# Reading a Charged and Greasy Surface: An Antibody Fv against a Helix-Turn-Helix Protein

The target is a helix-turn-helix protein, a member of a fold family best known for binding DNA. The site considered here poses a mixed chemical problem. Arginines and lysines lie close to nonpolar side chains, with an acidic residue and a glycine-containing loop nearby. A binder must answer the positive charges, cover the greasy patches and still fit closely against the backbone.

All structures and binding effects described here are computed predictions; nothing was measured in a laboratory.

Target sequence: MNNNTSLEQSIVKRLSEYRRLSGVTQEELATRIGTKQPVISEFERMMNPPTLGFIERVANALGVEIKIRIQPGHTDDIYGGS

Starting design: VH: QVQLVQSGAEVKKPGSSVKVSCKASGGTLSNYYISWVRQAPGQGLEWMGWIFPTYGTTNYAQKFQGRVIITADESSNTAYMELNSLKSEDTAVYYCAKHLRDDDENSDFKVQIGLDIWGQGTMVTVSS VL: DIVLTQTPLSLPVSLGDQASISCRSSQSVLDINGENQLHWYLQKPGQSPKLLIYKVSDRFSGVPDRFSGSGSGTDFTLKISRVEAEDLGVYFCSQFTPGQPITFGAGTKLELK

Predicted starting complex, target first:
Amino acid sequence: MNNNTSLEQSIVKRLSEYRRLSGVTQEELATRIGTKQPVISEFERMMNPPTLGFIERVANALGVEIKIRIQPGHTDDIYGGS
Amino acid sequence: QVQLVQSGAEVKKPGSSVKVSCKASGGTLSNYYISWVRQAPGQGLEWMGWIFPTYGTTNYAQKFQGRVIITADESSNTAYMELNSLKSEDTAVYYCAKHLRDDDENSDFKVQIGLDIWGQGTMVTVSS
Amino acid sequence: DIVLTQTPLSLPVSLGDQASISCRSSQSVLDINGENQLHWYLQKPGQSPKLLIYKVSDRFSGVPDRFSGSGSGTDFTLKISRVEAEDLGVYFCSQFTPGQPITFGAGTKLELK
Repeated sequence: MNNNTSLEQSIVKRLSEYRRLSGVTQEELATRIGTKQPVISEFERMMNPPTLGFIERVANALGVEIKIRIQPGHTDDIYGGS
Repeated sequence: QVQLVQSGAEVKKPGSSVKVSCKASGGTLSNYYISWVRQAPGQGLEWMGWIFPTYGTTNYAQKFQGRVIITADESSNTAYMELNSLKSEDTAVYYCAKHLRDDDENSDFKVQIGLDIWGQGTMVTVSS
Repeated sequence: DIVLTQTPLSLPVSLGDQASISCRSSQSVLDINGENQLHWYLQKPGQSPKLLIYKVSDRFSGVPDRFSGSGSGTDFTLKISRVEAEDLGVYFCSQFTPGQPITFGAGTKLELK
């Protein structure tokens, strides 16, 4: 069984880990975005599904940008289409 | 090619404010992280903060928190740095600079890295 | 804040000499991708700083190959294999670890003996 995590969960986890590694407090991150610390806490705890726009603002406030790669949809049975 | 052109030199009195402009050409301002860095006479470089204009996100050095305001105006393609409550110690050349972004094909994130394009600098003198 | 300590602060040379400048960080400068965000600038008299080397060892566009960077962990080095007159000025290391305040070393003045 694949250990699949939703895209939002994976990104939020990595951003949260990077915030902690960088020594940036939730309050400082909130200040950079123009919001309050509880909003960041709720975001990192995944209390509600975050919008892509909010994820991008958090990433940007940490000096990084999310990359999105769109690949052709497929399963393991897509063989010989070449 | 992106170019950054700053406003001219200023002479200010203690307790006043200064607002330095940084106009970008050869690209839109909203595509760049823009930093402000200052250099007192005979001294090293001191980072003040950056802005990502698309979201208005700012990050300020702790030393300047509460005194510096960095903004961007997309319609004029210009970033601004305002420094309040000026002291003689604020006499310096003030630079704006664009961040180079690292886009490693195999990574999940682009990161901001070194400052590749610098403005010409703006001398701000604070004297009675 | 990450403190960068440059040595030496002054480096007198003759043209054609090899020069070596050290930068030590007070802590890791790794970014979210595991890359060291340590960079080098040259400021010539009366000019703005110019980027020379980014991410430890990558030369910026137009930088001669006599400039090279190396290092790992918290210890980093800039080398100039054969100093030319145009190389004179002040060299700064800098770290741009995303999420942290950006910091610079105090600078190393490369000057003629």

The binder is an antibody Fv with a heavy chain (HC) and a light chain (LC), each numbered sequentially from its first residue. In each round, substitutions were made on the reference, meaning the best design so far.

## CDR-L1 and the Center of CDR-H3

Round 1 combined HC K110T + LC I32R. HC Lys110, in CDR-H3, paired backbone to backbone with target Glu65 and packed on target Lys67. LC Ile32, in CDR-L1, made a backbone hydrogen bond to target Arg14 and packed on target Tyr18 and Val64. The pair was predicted to be strongly harmful, and the reference stayed. The model gave no reliable placement for either new residue. Arginine at LC 32 would bring positive charge near target Arg14, a plausible problem, but the two effects cannot be separated.

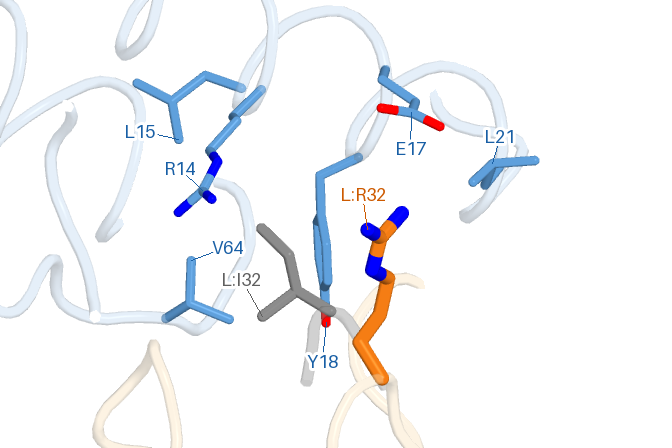
LC I32R near target residues Arg14, Tyr18 and Val64, with the old side chain in gray, the new one in orange and the target's residues in blue. Dashes in these pictures mark polar contacts in a single prediction; a bond that most other predictions lack is treated as absent in the text.

Round 2 tested HC D108V. In CDR-H3, HC Asp108 formed salt bridges with target Arg14 and Arg69 and a backbone pair with target Lys67. The predicted effect was negative, so Asp108 was kept. No trustworthy new contacts could be read. Valine has no charge to offer the two arginines, which probably accounts for at least part of the loss.

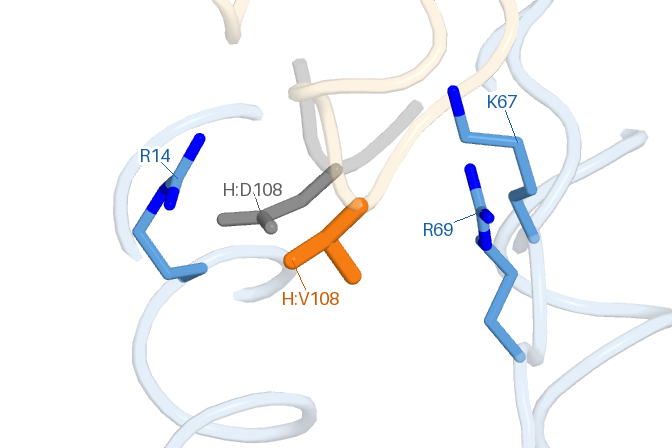
HC D108V near target residues Arg14, Lys67 and Arg69.

## CDR-H2 and CDR-H1

Round 3 moved to CDR-H2 with HC T57G. HC Thr57 packed on target Arg32 and Ala61. The calculation disfavored the substitution, and the reference was unchanged. The variant's interface was not resolved with confidence. Glycine has no side chain to fill the space beside Arg32 and Ala61, which may explain the result.

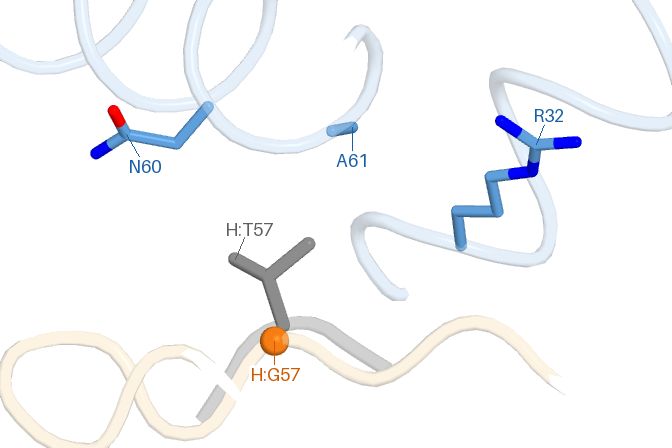
HC T57G near target residues Arg32, Asn60 and Ala61.

Round 4 combined HC Y33L + HC S107Y. HC Tyr33, in CDR-H1, hydrogen-bonded to target Asn60 and packed on Asn60 and Gly63. HC Ser107, in CDR-H3, made backbone hydrogen bonds to target Lys67 and Arg69. Together the changes were predicted to be strongly harmful and were dropped. The contacts of the new residues remain uncertain. Leucine cannot replace tyrosine's side-chain hydrogen bond, but the round does not show which substitution did the damage.

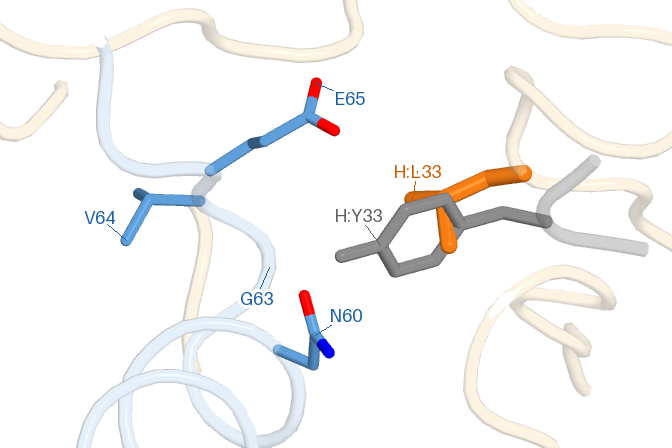
HC Y33L near target residues Asn60, Gly63, Val64 and Glu65.

## CDR-L3 and the Center of CDR-H3

Round 5 tested LC G99E. LC Gly99, in CDR-L3, made a backbone hydrogen bond to target Arg32. On charge alone, glutamate might look attractive beside an arginine, yet the predicted effect was negative, and glycine stayed. The model did not settle on a dependable arrangement. One possible reason is size: a long side chain may not fit where glycine let the backbone come close.

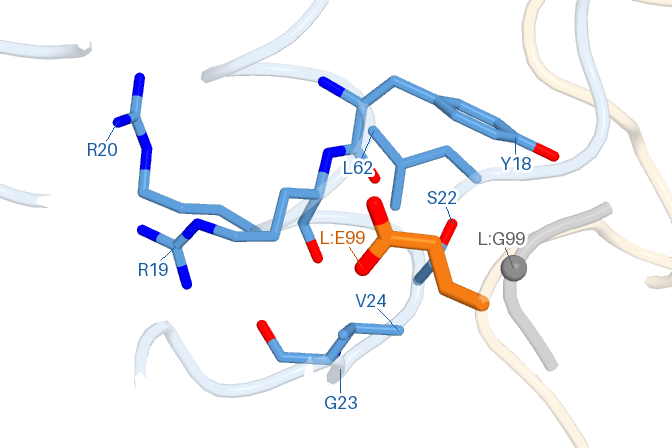
LC G99E, laid onto the earlier design's pose, near target residues Tyr18, Ser22, Gly23 and Leu62.

Round 6 tried HC D108Y, at the position that bridged target Arg14 and Arg69 and paired through its backbone with Lys67. This was predicted to be strongly harmful, and Asp108 remained in the reference. Again, the new contacts were too uncertain to interpret. Tyrosine is polar and aromatic but normally uncharged, so it is a poor substitute for aspartate's salt bridges.

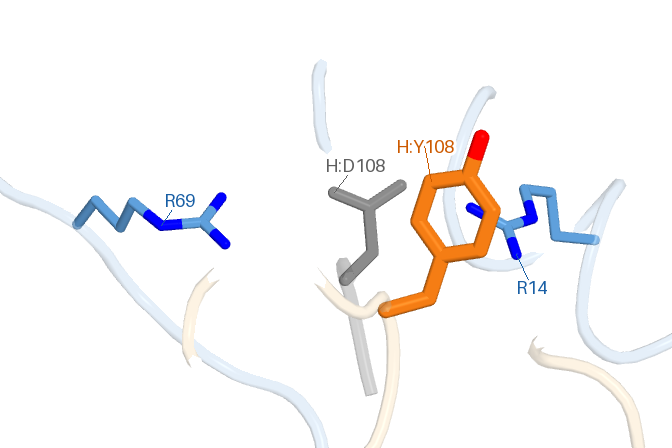
HC D108Y, laid onto the earlier design's pose, near target residues Arg14 and Arg69.

## The End of CDR-H3 and the Rim of CDR-H2

Round 7 tested HC Q112M. HC Gln112, late in CDR-H3, had only marginal contact with target Gly63. The substitution was predicted to be helpful and was carried forward. HC Met112 packed on Gly63 and formed a backbone-to-backbone hydrogen bond with it. Methionine's flexible, largely nonpolar side chain may suit this close contact better than glutamine's polar amide.

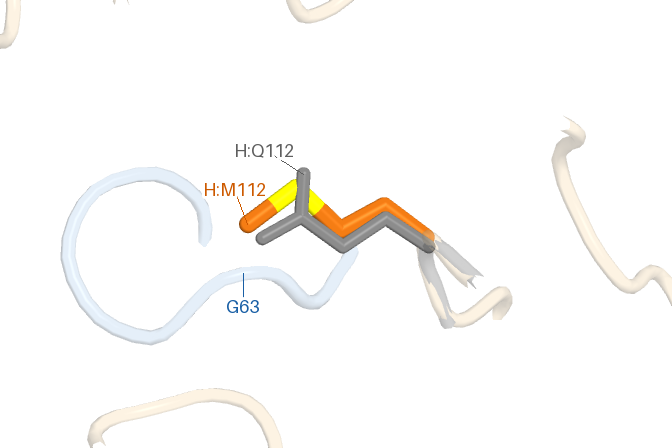
HC Q112M near target residue Gly63.

Round 8 combined HC Y55Q + HC E105M. HC Tyr55, in CDR-H2, hydrogen-bonded to target Glu56 and packed on Glu56, Arg57 and Asn60. HC Glu105, in CDR-H3, made a backbone hydrogen bond to target Arg69. The pair was predicted to be essentially harmless, with no gain to justify adopting it. HC Gln55 kept its packing on Arg57 and Asn60 but lost Glu56; HC Met105 had only slight contact with Lys67 and Arg69. HC Tyr33 also lost its hydrogen bond to Asn60. The two changes may each have mattered little, or may have offset one another.

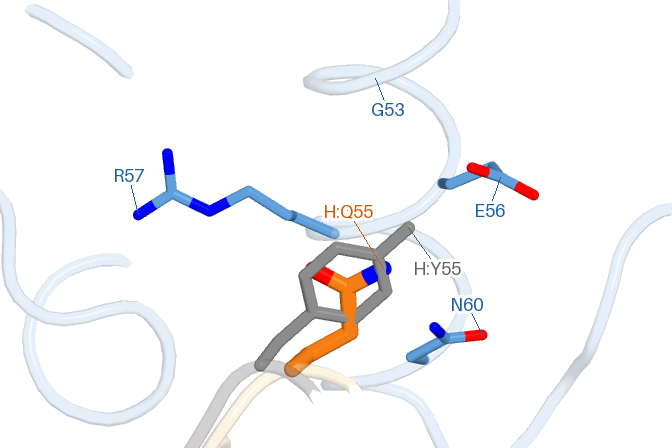
HC Y55Q near target residues Glu56, Arg57 and Asn60.

Round 9 tested HC D108W. The reference aspartate still offered its charge to target Arg14 and Arg69 and its backbone to Lys67. The calculation disfavored tryptophan, which was not kept. The backbone pair with Lys67 survived and the new ring packed on target Ser10, but the salt bridges were gone. The likely lesson is that aromatic surface did not make up for the lost negative charge.

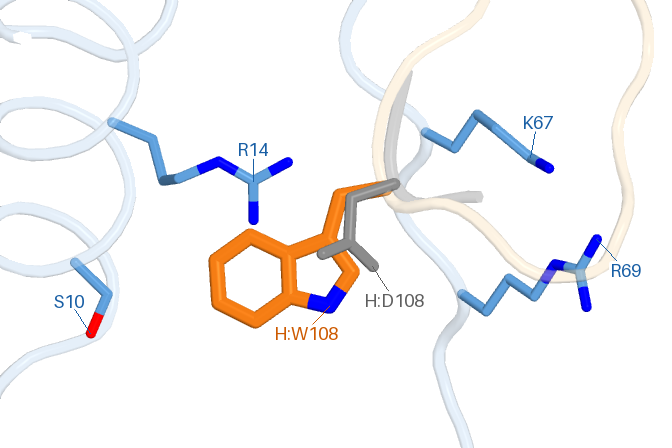
HC D108W near target residues Ser10, Arg14, Lys67 and Arg69.

Round 10 tested HC M112Y. HC Met112 packed on target Gly63 and paired with its backbone. The predicted effect was strongly negative, and methionine stayed. HC Tyr112 kept the backbone pair and gained a hydrogen bond to target Glu65, while HC Lys110 gained a salt bridge with Glu65. However, HC Tyr33 exchanged its bond to Asn60 for one to the backbone of Gly63, and packing by HC Asn59 on Arg32 and by HC Arg101 on Glu65 disappeared. The bulkier ring may have disturbed its neighbors, though the contacts do not fully explain so large a loss.

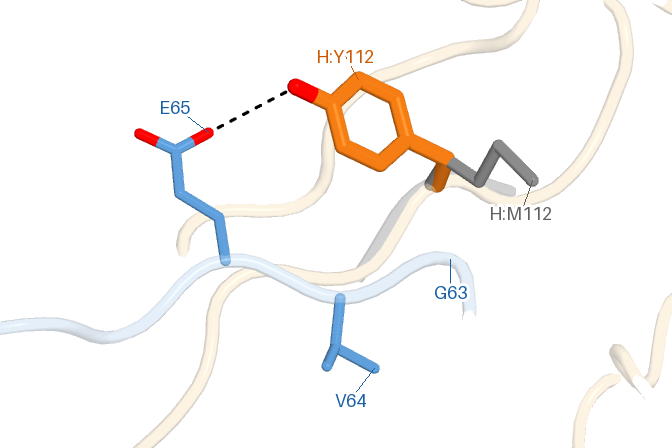
HC M112Y near target residues Gly63, Val64 and Glu65.

Round 11 combined HC Y55D + HC K110I. HC Tyr55 touched target Glu56, Arg57 and Asn60, with its hydrogen bond going to Glu56. HC Lys110 paired backbone to backbone with Glu65 and packed on Glu65 and Lys67. The combination was favored by the calculation, and both changes entered the reference. HC Asp55 now hydrogen-bonded to Asn60, packed on Arg57 and made a backbone hydrogen bond to it; HC Ile110 kept the backbone pair and the packing on Lys67. Elsewhere, HC Phe52 gained packing on Glu65, while HC Tyr33 lost its bond to Asn60 and HC Arg101 its packing on Glu65. A negative charge beside Arg57 is a plausible benefit, but the round cannot divide the credit.

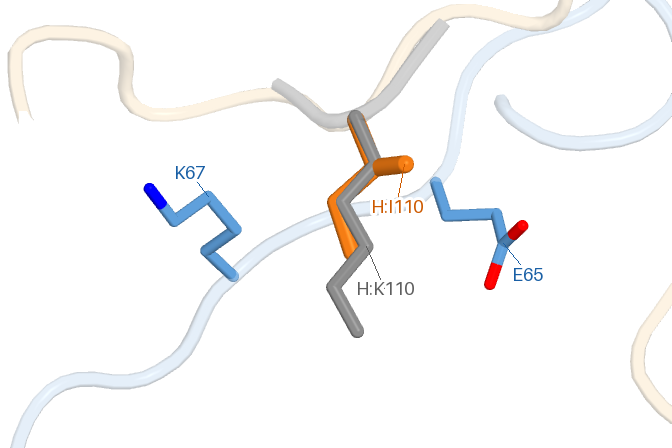
HC K110I near target residues Glu65 and Lys67.

## The Light-Chain Loops

Round 12 tested LC I102A in CDR-L3. LC Ile102 had no steady contact with the target. The substitution was nevertheless predicted to be harmful, and isoleucine was retained. LC Ala102 did not touch the target either, though nearby LC Pro98 lost its packing on target Ser22. Perhaps the larger side chain helps support the loop; the contacts alone give only a thin explanation.

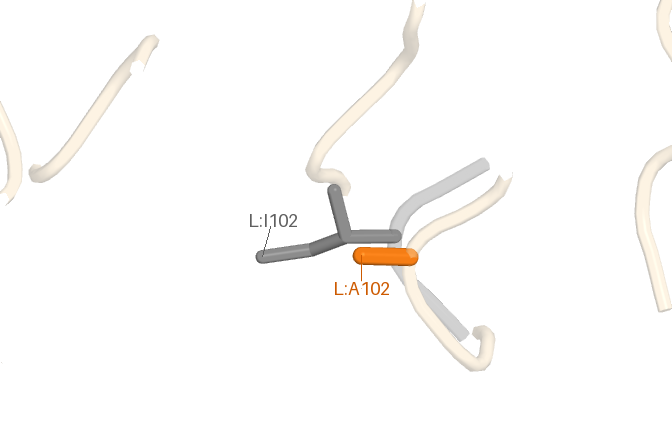
LC I102A, with no target residue close enough to be drawn.

Round 13 tested LC I32G. LC Ile32 packed on target Tyr18 and Val64 and made a backbone hydrogen bond to Arg14. The predicted effect was strongly positive, and glycine was carried forward. LC Gly32 made a backbone hydrogen bond to target Ser22, while its neighbor LC Asn33 now hydrogen-bonded to Arg14 and packed on Tyr18. HC Phe109 also gained packing on Tyr18. Packing by HC Phe52 on Glu65 and by LC Pro98 on Leu62 was lost. Removing the side chain may have given the loop room to settle differently.

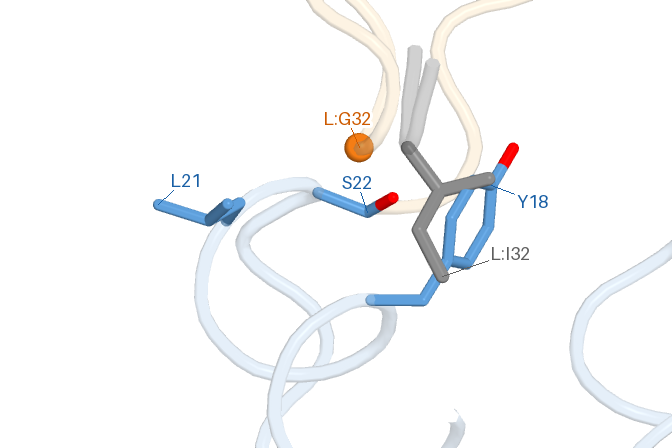
LC I32G, with the old binder laid onto the new pose, near target residues Tyr18, Leu21 and Ser22.

## CDR-H2 and CDR-L1

Round 14 tested HC T57I. HC Thr57 packed on target Arg32 and Ala61. The change was predicted to be neutral, so threonine stayed. HC Ile57 kept both contacts and added packing on Arg57 and Asn60. Its extra nonpolar surface probably brought little net benefit beside such polar neighbors.

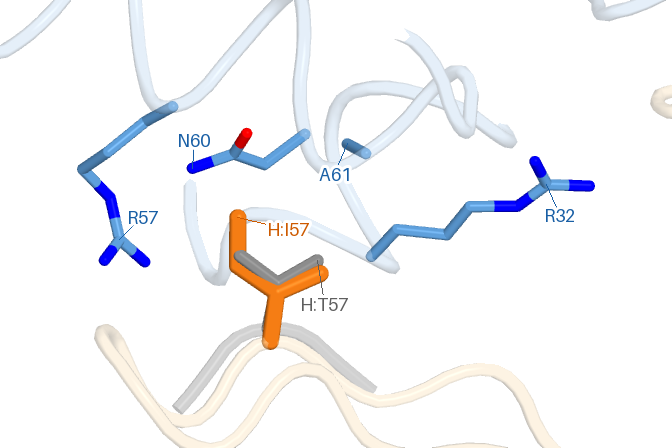
HC T57I near target residues Arg32, Arg57, Asn60 and Ala61.

Round 15 tested LC G32F. LC Gly32 made its backbone hydrogen bond to target Ser22. The calculation disfavored phenylalanine, and glycine remained. LC Phe32 packed on target Arg14, Tyr18 and Leu21, but LC Asn33 lost its contacts with Arg14 and Tyr18, and LC Pro98 its packing on Ser22. HC Tyr33 gained a hydrogen bond to the backbone of Val64, and HC Thr57 packed on target Ile33. The bulk of the ring probably cost more in the surrounding contacts than its own packing returned.

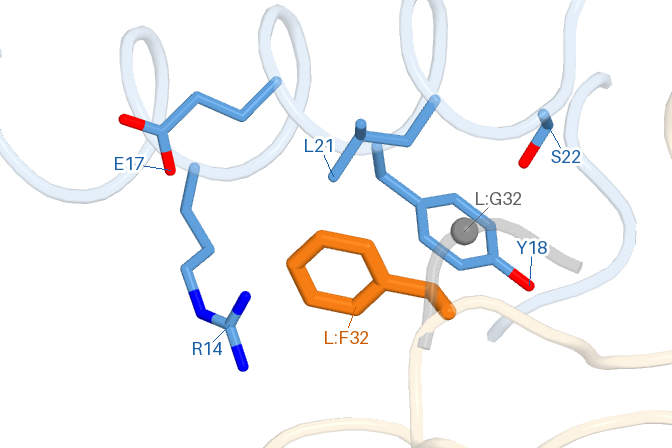
LC G32F near target residues Arg14, Tyr18, Leu21 and Ser22.

The overall best design is therefore the one reached in round 13, carrying HC Q112M + HC Y55D + HC K110I + LC I32G. It is predicted to bind much better than the start.

Final design: VH: QVQLVQSGAEVKKPGSSVKVSCKASGGTLSNYYISWVRQAPGQGLEWMGWIFPTDGTTNYAQKFQGRVIITADESSNTAYMELNSLKSEDTAVYYCAKHLRDDDENSDFIVMIGLDIWGQGTMVTVSS VL: DIVLTQTPLSLPVSLGDQASISCRSSQSVLDGNGENQLHWYLQKPGQSPKLLIYKVSDRFSGVPDRFSGSGSGTDFTLKISRVEAEDLGVYFCSQFTPGQPITFGAGTKLELK

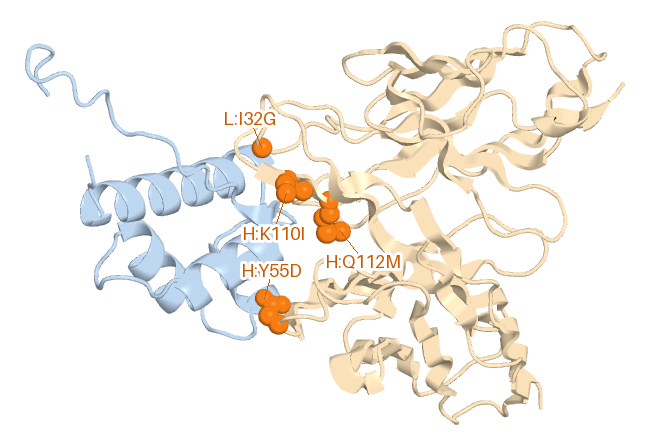
The whole final complex, with the target in pale blue, the binder in pale orange and the side chains that differ from the start as orange spheres.

## What This Target Wants from a Binder

The predictions favor a negative charge at the center of CDR-H3. HC Asp108 faces target Arg14 and pairs with the backbone of Lys67; valine, tyrosine and tryptophan were all disfavored there. Beside it, HC Phe109 covers the nonpolar patch around Leu15, Tyr18, Val64 and Ile66, although that residue was never varied.

At HC 112, the predictions favor methionine against Gly63 over both glutamine and the bulkier tyrosine. At HC 57, a side chain that packs on Arg32 and Ala61 appears useful: threonine and isoleucine scored alike, while glycine was worse. Aspartate at HC 55 and isoleucine at HC 110 are favored only as a pair, so their separate values remain open.

On the light chain, the predictions favor small residues where the loops come close to the target. Glycine at LC 32 outperformed isoleucine and phenylalanine, and seems to let LC Asn33 reach Arg14 and Tyr18. Glycine at LC 99 was preferred to glutamate. LC Ile102 is worth keeping even without touching the target.

What the predictions advise against is giving up the negative charge at HC 108, or adding bulk at LC 32, LC 99 or HC 112 just to gain a contact. Doubt remains about HC Tyr33 and HC Ser107, which were changed only together. The broader lesson is that a new contact counts only if the surrounding ones survive it.